# Substitutions in a minibinder against an Rrf2 family regulator

The target was an Rrf2 family transcriptional regulator from the Bacteroidota/Chlorobiota group.

Target sequence: MALLSKSCLYGLRTAIYFAKHTENGYIPISEIAKELEIPPDFLAKILQKLTRKKLMNSLRGVKGGVKLGKPPGKISLYDIIQAIDGDNIFRKCFLGLEECSEETPCPLHDNWKEFRVNLSEMLKSSSLNYLIENREFLRIK

Starting binder sequence: HHDDDDDDDDDLDDILLALLFVMYPIFKLFNQMFKKIMKEFKKRMKDNDDFSEKEDKKFIEAFEKIMKGLLEQFMEVLKELKN

Co-folded model of the target and the binder:
């Protein structure tokens, strides 16, 4: 099982796009799919999940589309991943190992618990703004 | 004058590079955890006769599959950039 689903990777791609283009207002889904090379039906499902969590806003109609529902500095990687894949990667049973619970003393599972916390904290502290600002160094070349 | 500045495809490339910036630290964190898990596994194998090697190996295999999957996803994004 992959840590991040294909939907999640496309969702992150989409969120980064909007963080770069915060001034564009509502953008039609067909335009987003074309720009990001994401299948339109797949993108529509991803955007529905993000809108349900208020990470995106949608507007119906001829001039409708989607835009960020919050400033990019207020949207974390954790928010995107949770909206699309839920808490799956942060659950103690993500590895599919039911024999060793948090209530059972098992040093390997204690290490796993520690890294679930560390992963969650890293993702929560990584905003869309932070990603855009740090990426600028890669464009100097 | 325009050859250096006019790559309109750069938007997707920039977004894919930012995505790699998301994925690389996650991979580093999992790699660091894998080293700790292997050290603990070796300690448990030596120190504990009731040690459940089968359960520990299932834990390690599950973790390795996730790391391999993340690496494969990372390589797929890199291939997209090369196009």
């Amino acid at each position: 099982m992959a840590l991040l689903s294909k939907s999640c990777l496309y969702g992150l791609r989409t969120a980064i796009y909007f963080a770069k283009h915060t001034e564009n207002g509502y953008i039609p889904i067909s335009e987003i799919a074309k720009e990001l090379e994401i299948p339109p039906d797949f993108l529509a499902k991803i955007l529905q999940k993000l809108t349900r969590k208020k990470l995106m806003n949608s507007l119906r109609g001829v001039k409708g589309g989607v835009k960020l529902g919050k400033p990019p500095g207020k949207i974390s990687l954790y928010d995107i991943i949770q909206a699309i894949d839920g808490d799956n990667i942060f659950r103690k049973c993500f590895l599919g190992l039911e024999e060793c619970s948090e209530e059972t003393p098992c040093p390997l599972h204690d290490n796993w618990k520690e890294f679930r916390v560390n992963l969650s904290e890293m993702l929560k502290s990584s905003s869309l703004n932070y990603l855009i600002e740090n990426r600028e160094f890669l464009r100097i070349k | 004058h325009h050859d250096d500045d006019d790559d309109d495809d750069d938007d997707l490339d920039d977004i894919l590079l930012a995505l790699l910036f998301v994925m690389y630290p996650i991979f580093k964190l999992f790699n660091q955890m894998f080293k700790k898990i292997m050290k603990e596994f070796k300690k448990r194998m030596k120190d504990n006769d009731d040690f459940s090697e089968k359960e520990d190996k299932k834990f390690i295999e599950a973790f390795e599959k996730i790391m391999k999957g993340l690496l494969e996803q990372f390589m797929e994004v890199l291939k997209e950039l090369k196009n």

All structures and binding changes described here were computed predictions, not measurements.

## Design 1: V22F and E40L

In the binder's first helix, Val22 lay against target Leu77 and Leu131, and Glu40 against Pro107 and Leu108. Introducing V22F and E40L lowered the predicted affinity, so the starting binder remained the parent sequence. Phe22 reached additional target leucines at positions 4, 12 and 123, while Leu40 traded Pro107 for Asn111. Binder Met23 and Ile26 each lost a contact, suggesting that the ring may have crowded its neighbors.

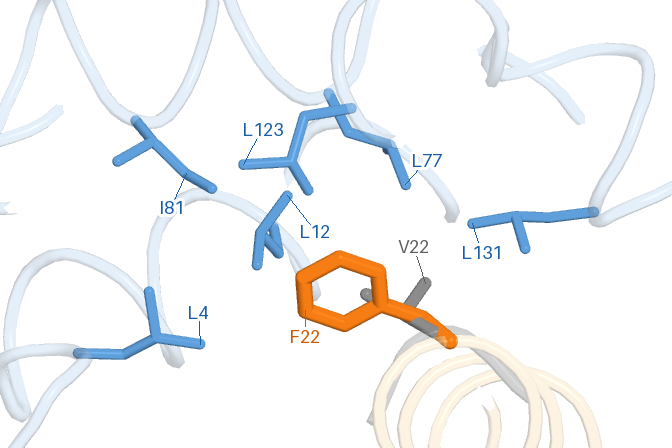
V22F among target Leu4, Leu12, Leu77, Leu123 and Leu131, with the old side chain gray, the new one orange and target residues blue. Here and below, any dashes link polar atoms that lie close in one sampled model; the text counts only contacts that most of the models share.

## Design 2: L29K and F30P

Binder Leu29 rested on target Phe115, Asn118 and Leu119, and Phe30 on Leu3. Together, L29K and F30P greatly destabilized the modelled complex and were dropped. No reliable binding arrangement emerged. Either could have been responsible, since lysine brought charge to a largely nonpolar surface and proline tends to break helices.

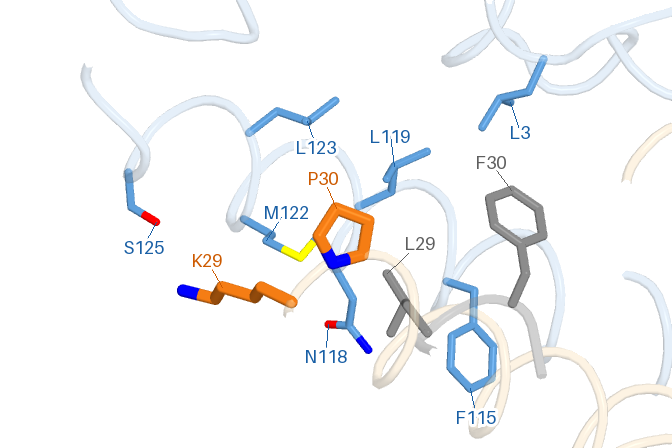
L29K and F30P overlaid on the parent's pose, near target Leu3, Phe115, Asn118 and Leu119.

## Design 3: M33L and F63Y

Binder Met33 touched target Phe115, and Phe63, in the second helix, touched Trp112. For M33L with F63Y, the predicted verdict on binding was unfavorable, and the parent sequence stayed. Leu33 added target Asn111 and Trp112, while Tyr63 met Phe94 instead of Trp112. The tyrosine hydroxyl may have suited these oily surroundings poorly, but its effect was not isolated.

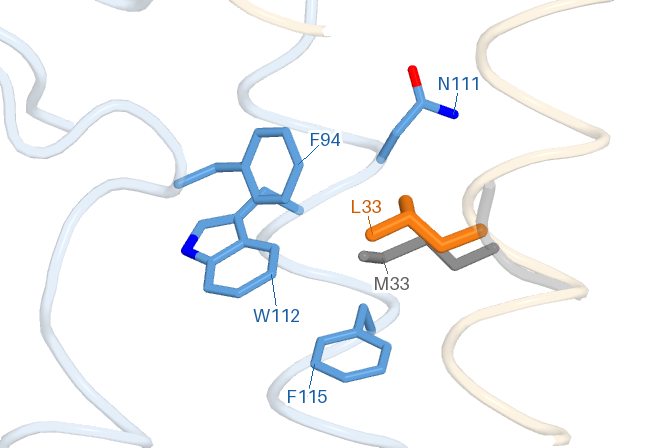
M33L beside target Phe94, Asn111, Trp112 and Phe115.

## Design 4: D11P and I26T

Binder Asp11 formed a salt bridge with target Lys20 and a hydrogen bond with His21, while Ile26 sat against Leu119, Met122 and Leu123. The design carrying D11P and I26T was predicted to associate far less readily than the parent sequence and was discarded. It could not be placed confidently on the target. Proline could not supply aspartate's polar bonds, and threonine was probably too small and polar for the hydrophobic patch.

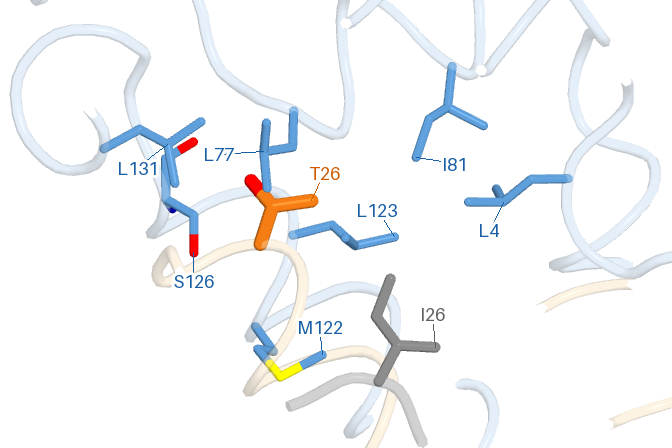
I26T superimposed on the parent's pose, near target Leu4, Leu77, Met122 and Leu123.

## Design 5: Q32S and R44K

Binder Gln32 had no lasting contact with the target, whereas Arg44 leaned on target Pro107. The predicted effect of Q32S and R44K was weaker binding, and neither was kept. Ser32 also stayed clear of the target, and Lys44 only grazed Pro107. Arginine's broad, flat tip may have covered the proline better, and serine may have weakened the helix.

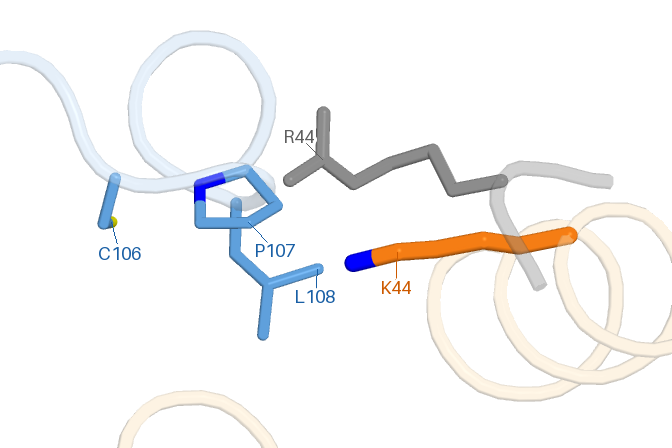
R44K next to target Cys106, Pro107 and Leu108.

## Design 6: F21V and E80H

Binder Phe21 contacted target Asn134 and Leu138. Glu80, late in the second helix, paired with target Arg13 but also lay near the like-charged Glu37. Once F21V and E80H were in the sequence, predicted affinity was much lower, so the parent sequence stood. Val21 kept both partners and added Leu131 and Arg135, while His80 just brushed Glu37. Losing the Arg13 salt bridge or the aromatic ring's broad surface could have explained the decline.

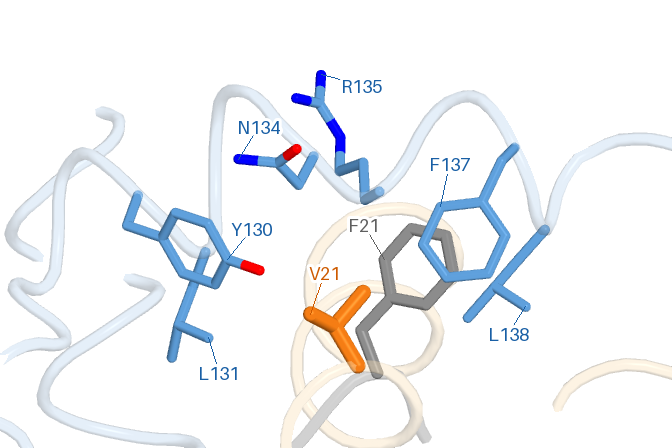
F21V beside target Leu131, Asn134, Arg135 and Leu138.

## Design 7: L19F and F59H

Binder Leu19 touched target Leu12, and Phe59 nestled among Leu95, Leu97, Leu108, His109 and Trp112. Introducing L19F and F59H sharply lowered the computed affinity, and the pair was set aside. Phe19 spread onto target Leu9 and Arg13. His59 gained Cys106 but lost Leu97, His109 and Trp112, so the smaller, polar ring probably filled this hydrophobic pocket less well.

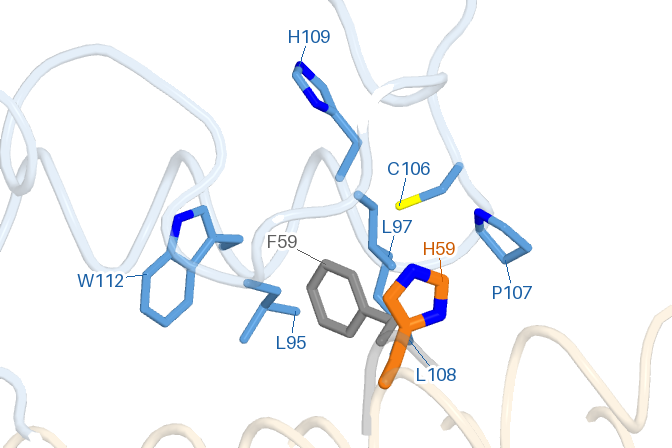
F59H among target Leu95, Leu97, Leu108, His109 and Trp112.

## Design 8: I26E and K58R

Binder Ile26 lay on target Leu119, Met122 and Leu123, and Lys58 formed a salt bridge with Glu99. The combination of I26E and K58R strongly destabilized the predicted complex and was not retained. Its position on the target was uncertain. Arginine preserved the positive charge, making a glutamate among nonpolar residues the likelier cause.

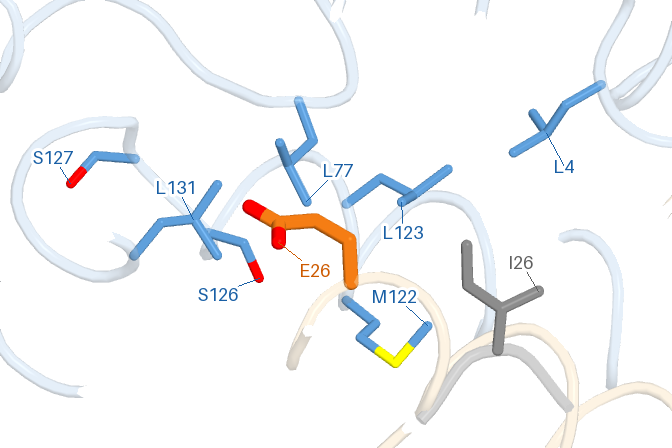
I26E laid onto the parent's pose, near target Leu4, Leu77, Met122 and Leu123.

## Design 9: D14Y and E80K

Binder Asp14 made salt bridges with target Lys20, Arg135 and Arg139, and Glu80 made one with Arg13. For D14Y with E80K, the computed binding verdict was unfavorable, leaving the parent sequence in place. Tyr14 lay against target Lys20, Ile132 and Leu138 and hydrogen-bonded to the Ile132 backbone, while Lys80 paired with Glu37. These interactions apparently did not make up for removing two acids that faced positive charges.

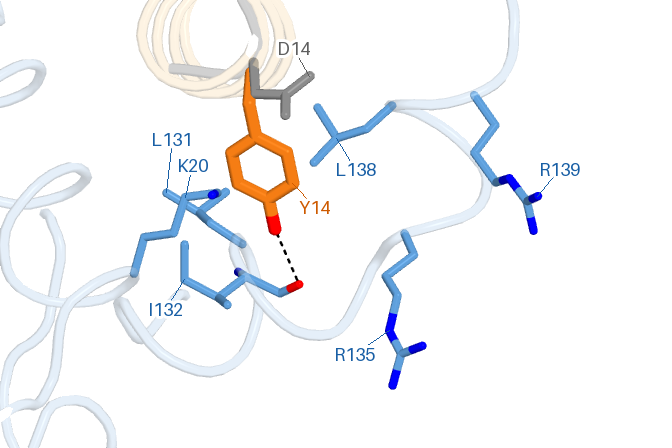
D14Y near target Lys20, Ile132, Arg135, Leu138 and Arg139.

## Design 10: L17K and E40V

Binder Leu17 touched target Leu138, and Glu40 touched Pro107 and Leu108. With L17K and E40V, the binder was predicted to associate about as readily as the parent sequence, which was kept. Lys17 made no persistent contact, and Val40 held only Leu108. Both positions seemed peripheral, although opposing effects could have cancelled.

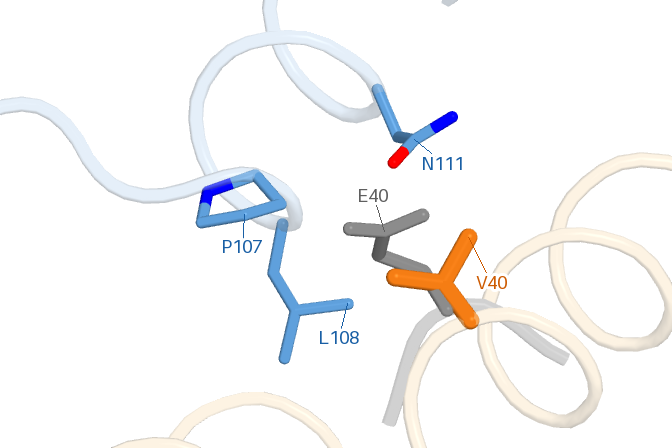
E40V beside target Pro107, Leu108 and Asn111.

## Design 11: A18L and F63I

Binder Ala18 reached only target Ile16, and Phe63 rested on Trp112. The predicted effect of A18L and F63I was stronger binding, and this design became the parent sequence. Leu18 kept Ile16 and extended to Leu131 and Arg135, plausibly filling space that alanine had left empty. Ile63 exchanged Trp112 for Phe94 and Leu108, keeping that site nonpolar. Either substitution, or both, could have provided the gain.

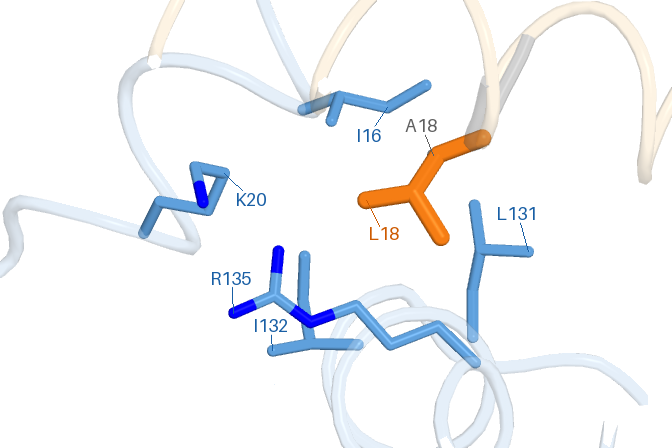
A18L among target Ile16, Lys20, Leu131, Ile132 and Arg135.

## Design 12: L29I and A62S

Binder Leu29 contacted target Phe115, Asn118 and Leu119, and Ala62 now lay on Phe94. Once L29I and A62S were added, predicted affinity was lower, and neither went forward. Ile29 swapped Leu119 for Met122, while Ser62 left Phe94 and scarcely reached Leu95. Isoleucine's branching near the backbone may have altered the fit, and serine brought a hydroxyl to a nonpolar spot.

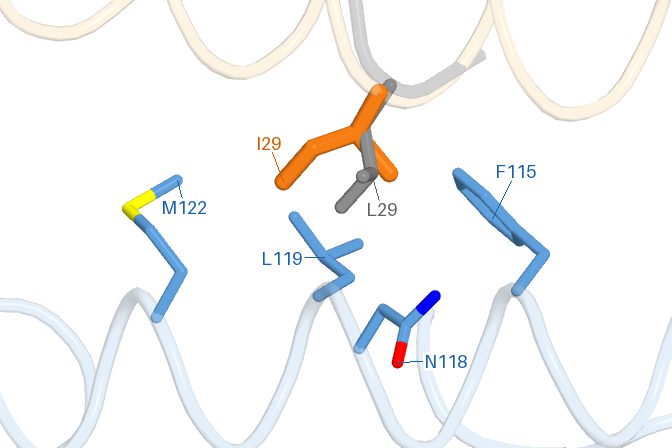
L29I against target Phe115, Asn118, Leu119 and Met122.

## Design 13: I15V and E80N

Binder Ile15 spanned target Arg13, Ile16, Tyr17 and Lys20, while Glu80 paired with Arg13. Introducing I15V and E80N greatly lowered the modelled affinity, so the parent sequence was retained. The binder shifted, leaving Val15 on Arg13 alone and Asn80 without a stable partner. Binder Asp14 picked up Arg13, but Asp11 lost target Lys20 and His21. The original residues had probably helped hold this end of the binder in register.

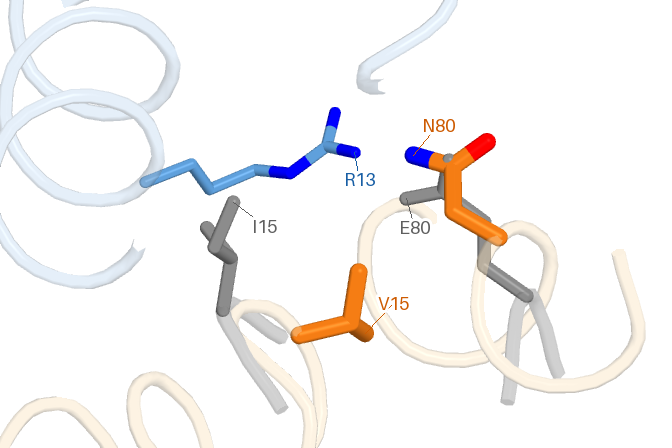
I15V and E80N near target Arg13, with the old binder laid onto the new pose.

## Design 14: D14E and L29E

Binder Asp14 bridged target Lys20 and Arg135, and Leu29 covered Phe115, Asn118 and Leu119. D14E and L29E severely destabilized the computed complex and were abandoned. No dependable pose was found. D14E conserved its charge, so suspicion fell mainly on position 29, where lysine had also accompanied a large loss.

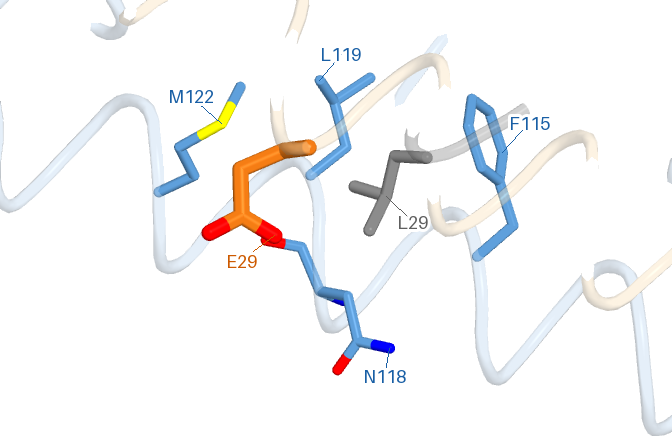
L29E overlaid on the parent's pose, beside target Phe115, Asn118, Leu119 and Met122.

## Design 15: I15H and E76K

Binder Ile15 sat against target Arg13, Ile16, Tyr17 and Lys20, whereas Glu76 had no consistent partner on the target. For I15H with E76K, the predicted binding verdict was strongly unfavorable, and the parent sequence stayed. The binder's placement was unreliable. As in Design 13, replacing Ile15 may have spoiled a close nonpolar fit, though the charge reversal could also have contributed.

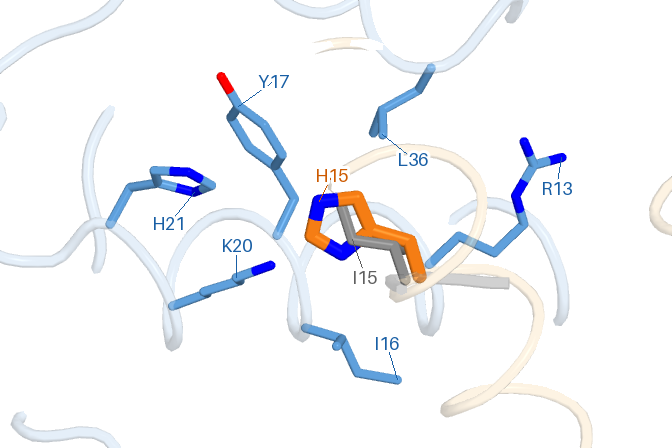
I15H near target Arg13, Ile16, Tyr17 and Lys20.

## Design 16: K36Y and E80S

Binder Lys36 and Glu80 formed salt bridges with target Glu114 and Arg13, respectively. The K36Y and E80S design was predicted to associate much less readily than the parent sequence and was not adopted. The model did not settle on a trustworthy arrangement. Neither replacement was charged, so losing both ion pairs was a plausible cause.

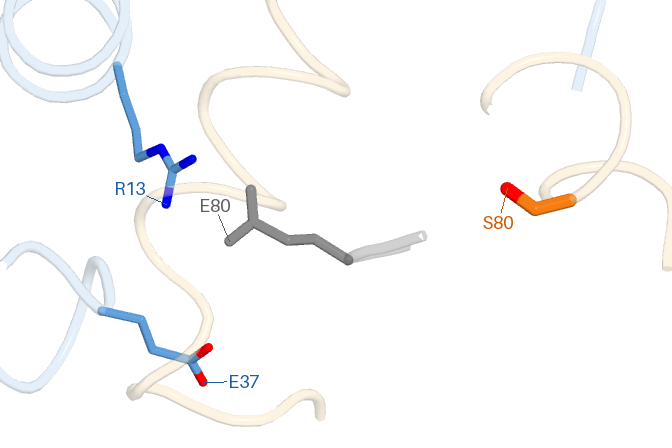
E80S superimposed on the parent's pose, near target Arg13 and Glu37.

## Design 17: L16V and I26F

Binder Leu16 touched target Arg13, and Ile26 touched Leu119. The predicted effect of L16V and I26F was far weaker binding, and both were dropped. No contacts could be assigned with confidence. Alongside the threonine and glutamate results, this suggested that position 26 needed isoleucine's shape as well as its hydrophobicity, though valine's poorer helix-forming tendency may also have mattered.

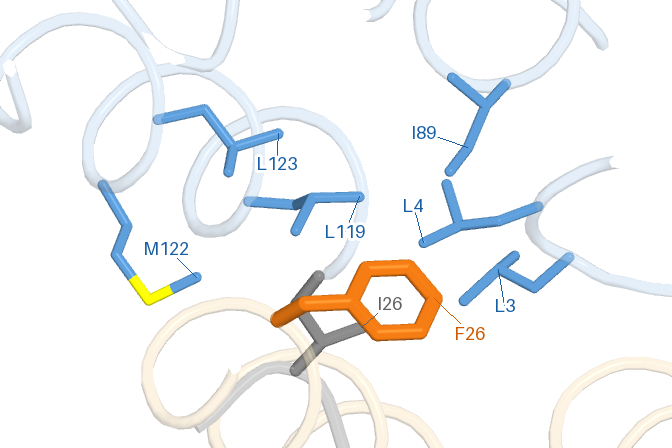
I26F laid onto the parent's pose, near target Leu3, Leu4, Leu119, Met122 and Leu123.

## Design 18: L18Y and L29F

Binder Leu18 contacted target Ile16, Leu131 and Arg135, and Leu29 contacted Phe115, Asn118 and Leu119. With L18Y and L29F in the sequence, computed affinity was far lower, so the parent sequence was unchanged. The binding mode was unresolved. One or both aromatic rings may have been too bulky for spaces that accommodated leucine.

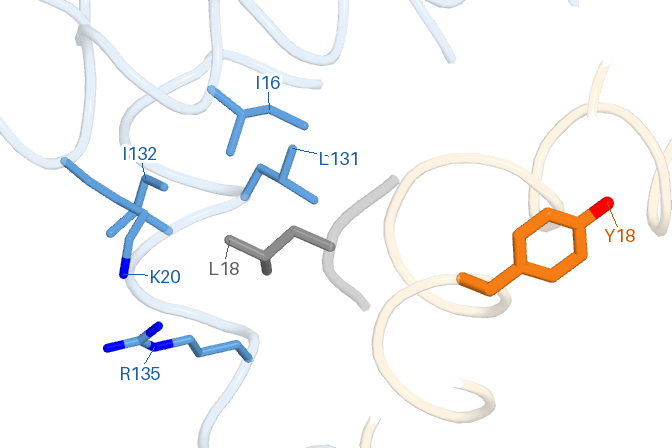
L18Y overlaid on the parent's pose, among target Ile16, Lys20, Leu131 and Arg135.

## Design 19: M33F and I37A

Binder Met33 now touched target Asn111, Trp112 and Phe115, and Ile37, one helical turn away, touched Leu108 and Asn111. Introducing M33F and I37A raised the predicted affinity, and both were carried forward. Phe33 kept methionine's partners and added Phe94 and Leu108, while Ala37 held only Leu108. The ring plausibly suited this aromatic cluster, with alanine making room for it, but the two were not tested separately.

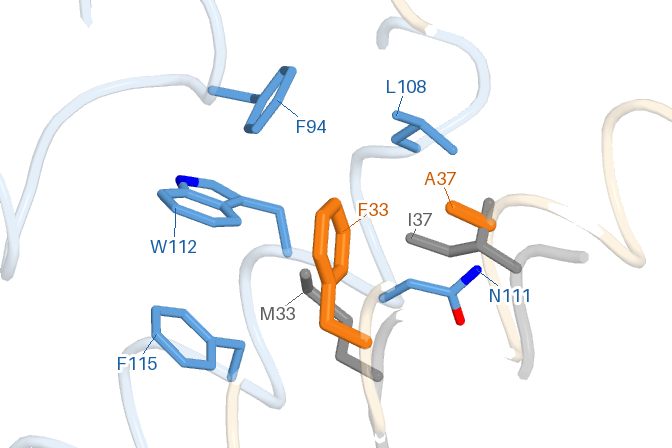
M33F and I37A against target Phe94, Leu108, Asn111, Trp112 and Phe115.

## What the predictions favored

Design 19 was the best overall. It carried A18L, M33F, I37A and F63I and was predicted to bind far better than the starting binder, with a confidently modelled interface.

Final binder sequence: HHDDDDDDDDDLDDILLLLLFVMYPIFKLFNQFFKKAMKEFKKRMKDNDDFSEKEDKKFIEAIEKIMKGLLEQFMEVLKELKN

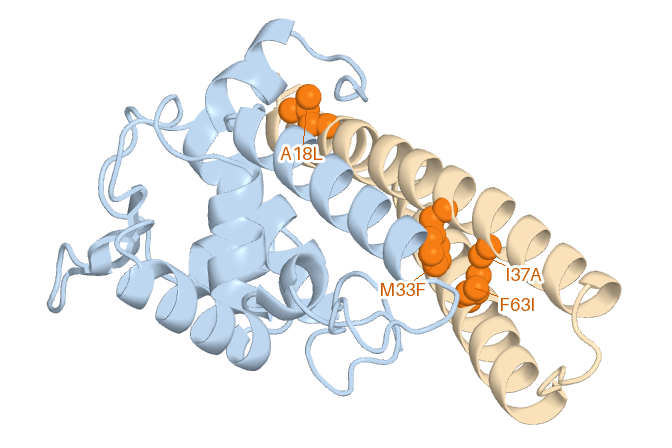
The whole final complex, with the target pale blue, the binder pale orange and side chains that differ from the start as orange spheres.

Because substitutions came in pairs, preferences at single positions were inferences. The predictions favored a closely fitted nonpolar stripe along the binder's first helix: Ile15 against target Ile16 and Tyr17, Leu18 and Val22 against Leu131, Ile26 against Leu119, and Leu29 against Phe115 and Leu119. They also favored Phe21 beside the target's C-terminal loop. At the target patch formed by Phe94, Leu95, Leu108 and Trp112, they favored binder phenylalanines at 33 and 59, small alanines at 37 and 62, and isoleucine at 63.

Around this core, the favored designs kept complementary charges: binder Asp11 and Asp14 facing target Lys20, Asp14 also facing Arg135, Lys36 facing Glu114, and Glu80 facing Arg13. Every design that replaced Glu80 fared worse, whereas binder positions 17 and 40 appeared tolerant. The predictions argued against proline in the first helix, polar or charged groups at nonpolar sites, and aromatic rings at binder positions 18, 22, 26 and 29. Extra bulk appeared useful only where the target had room for it.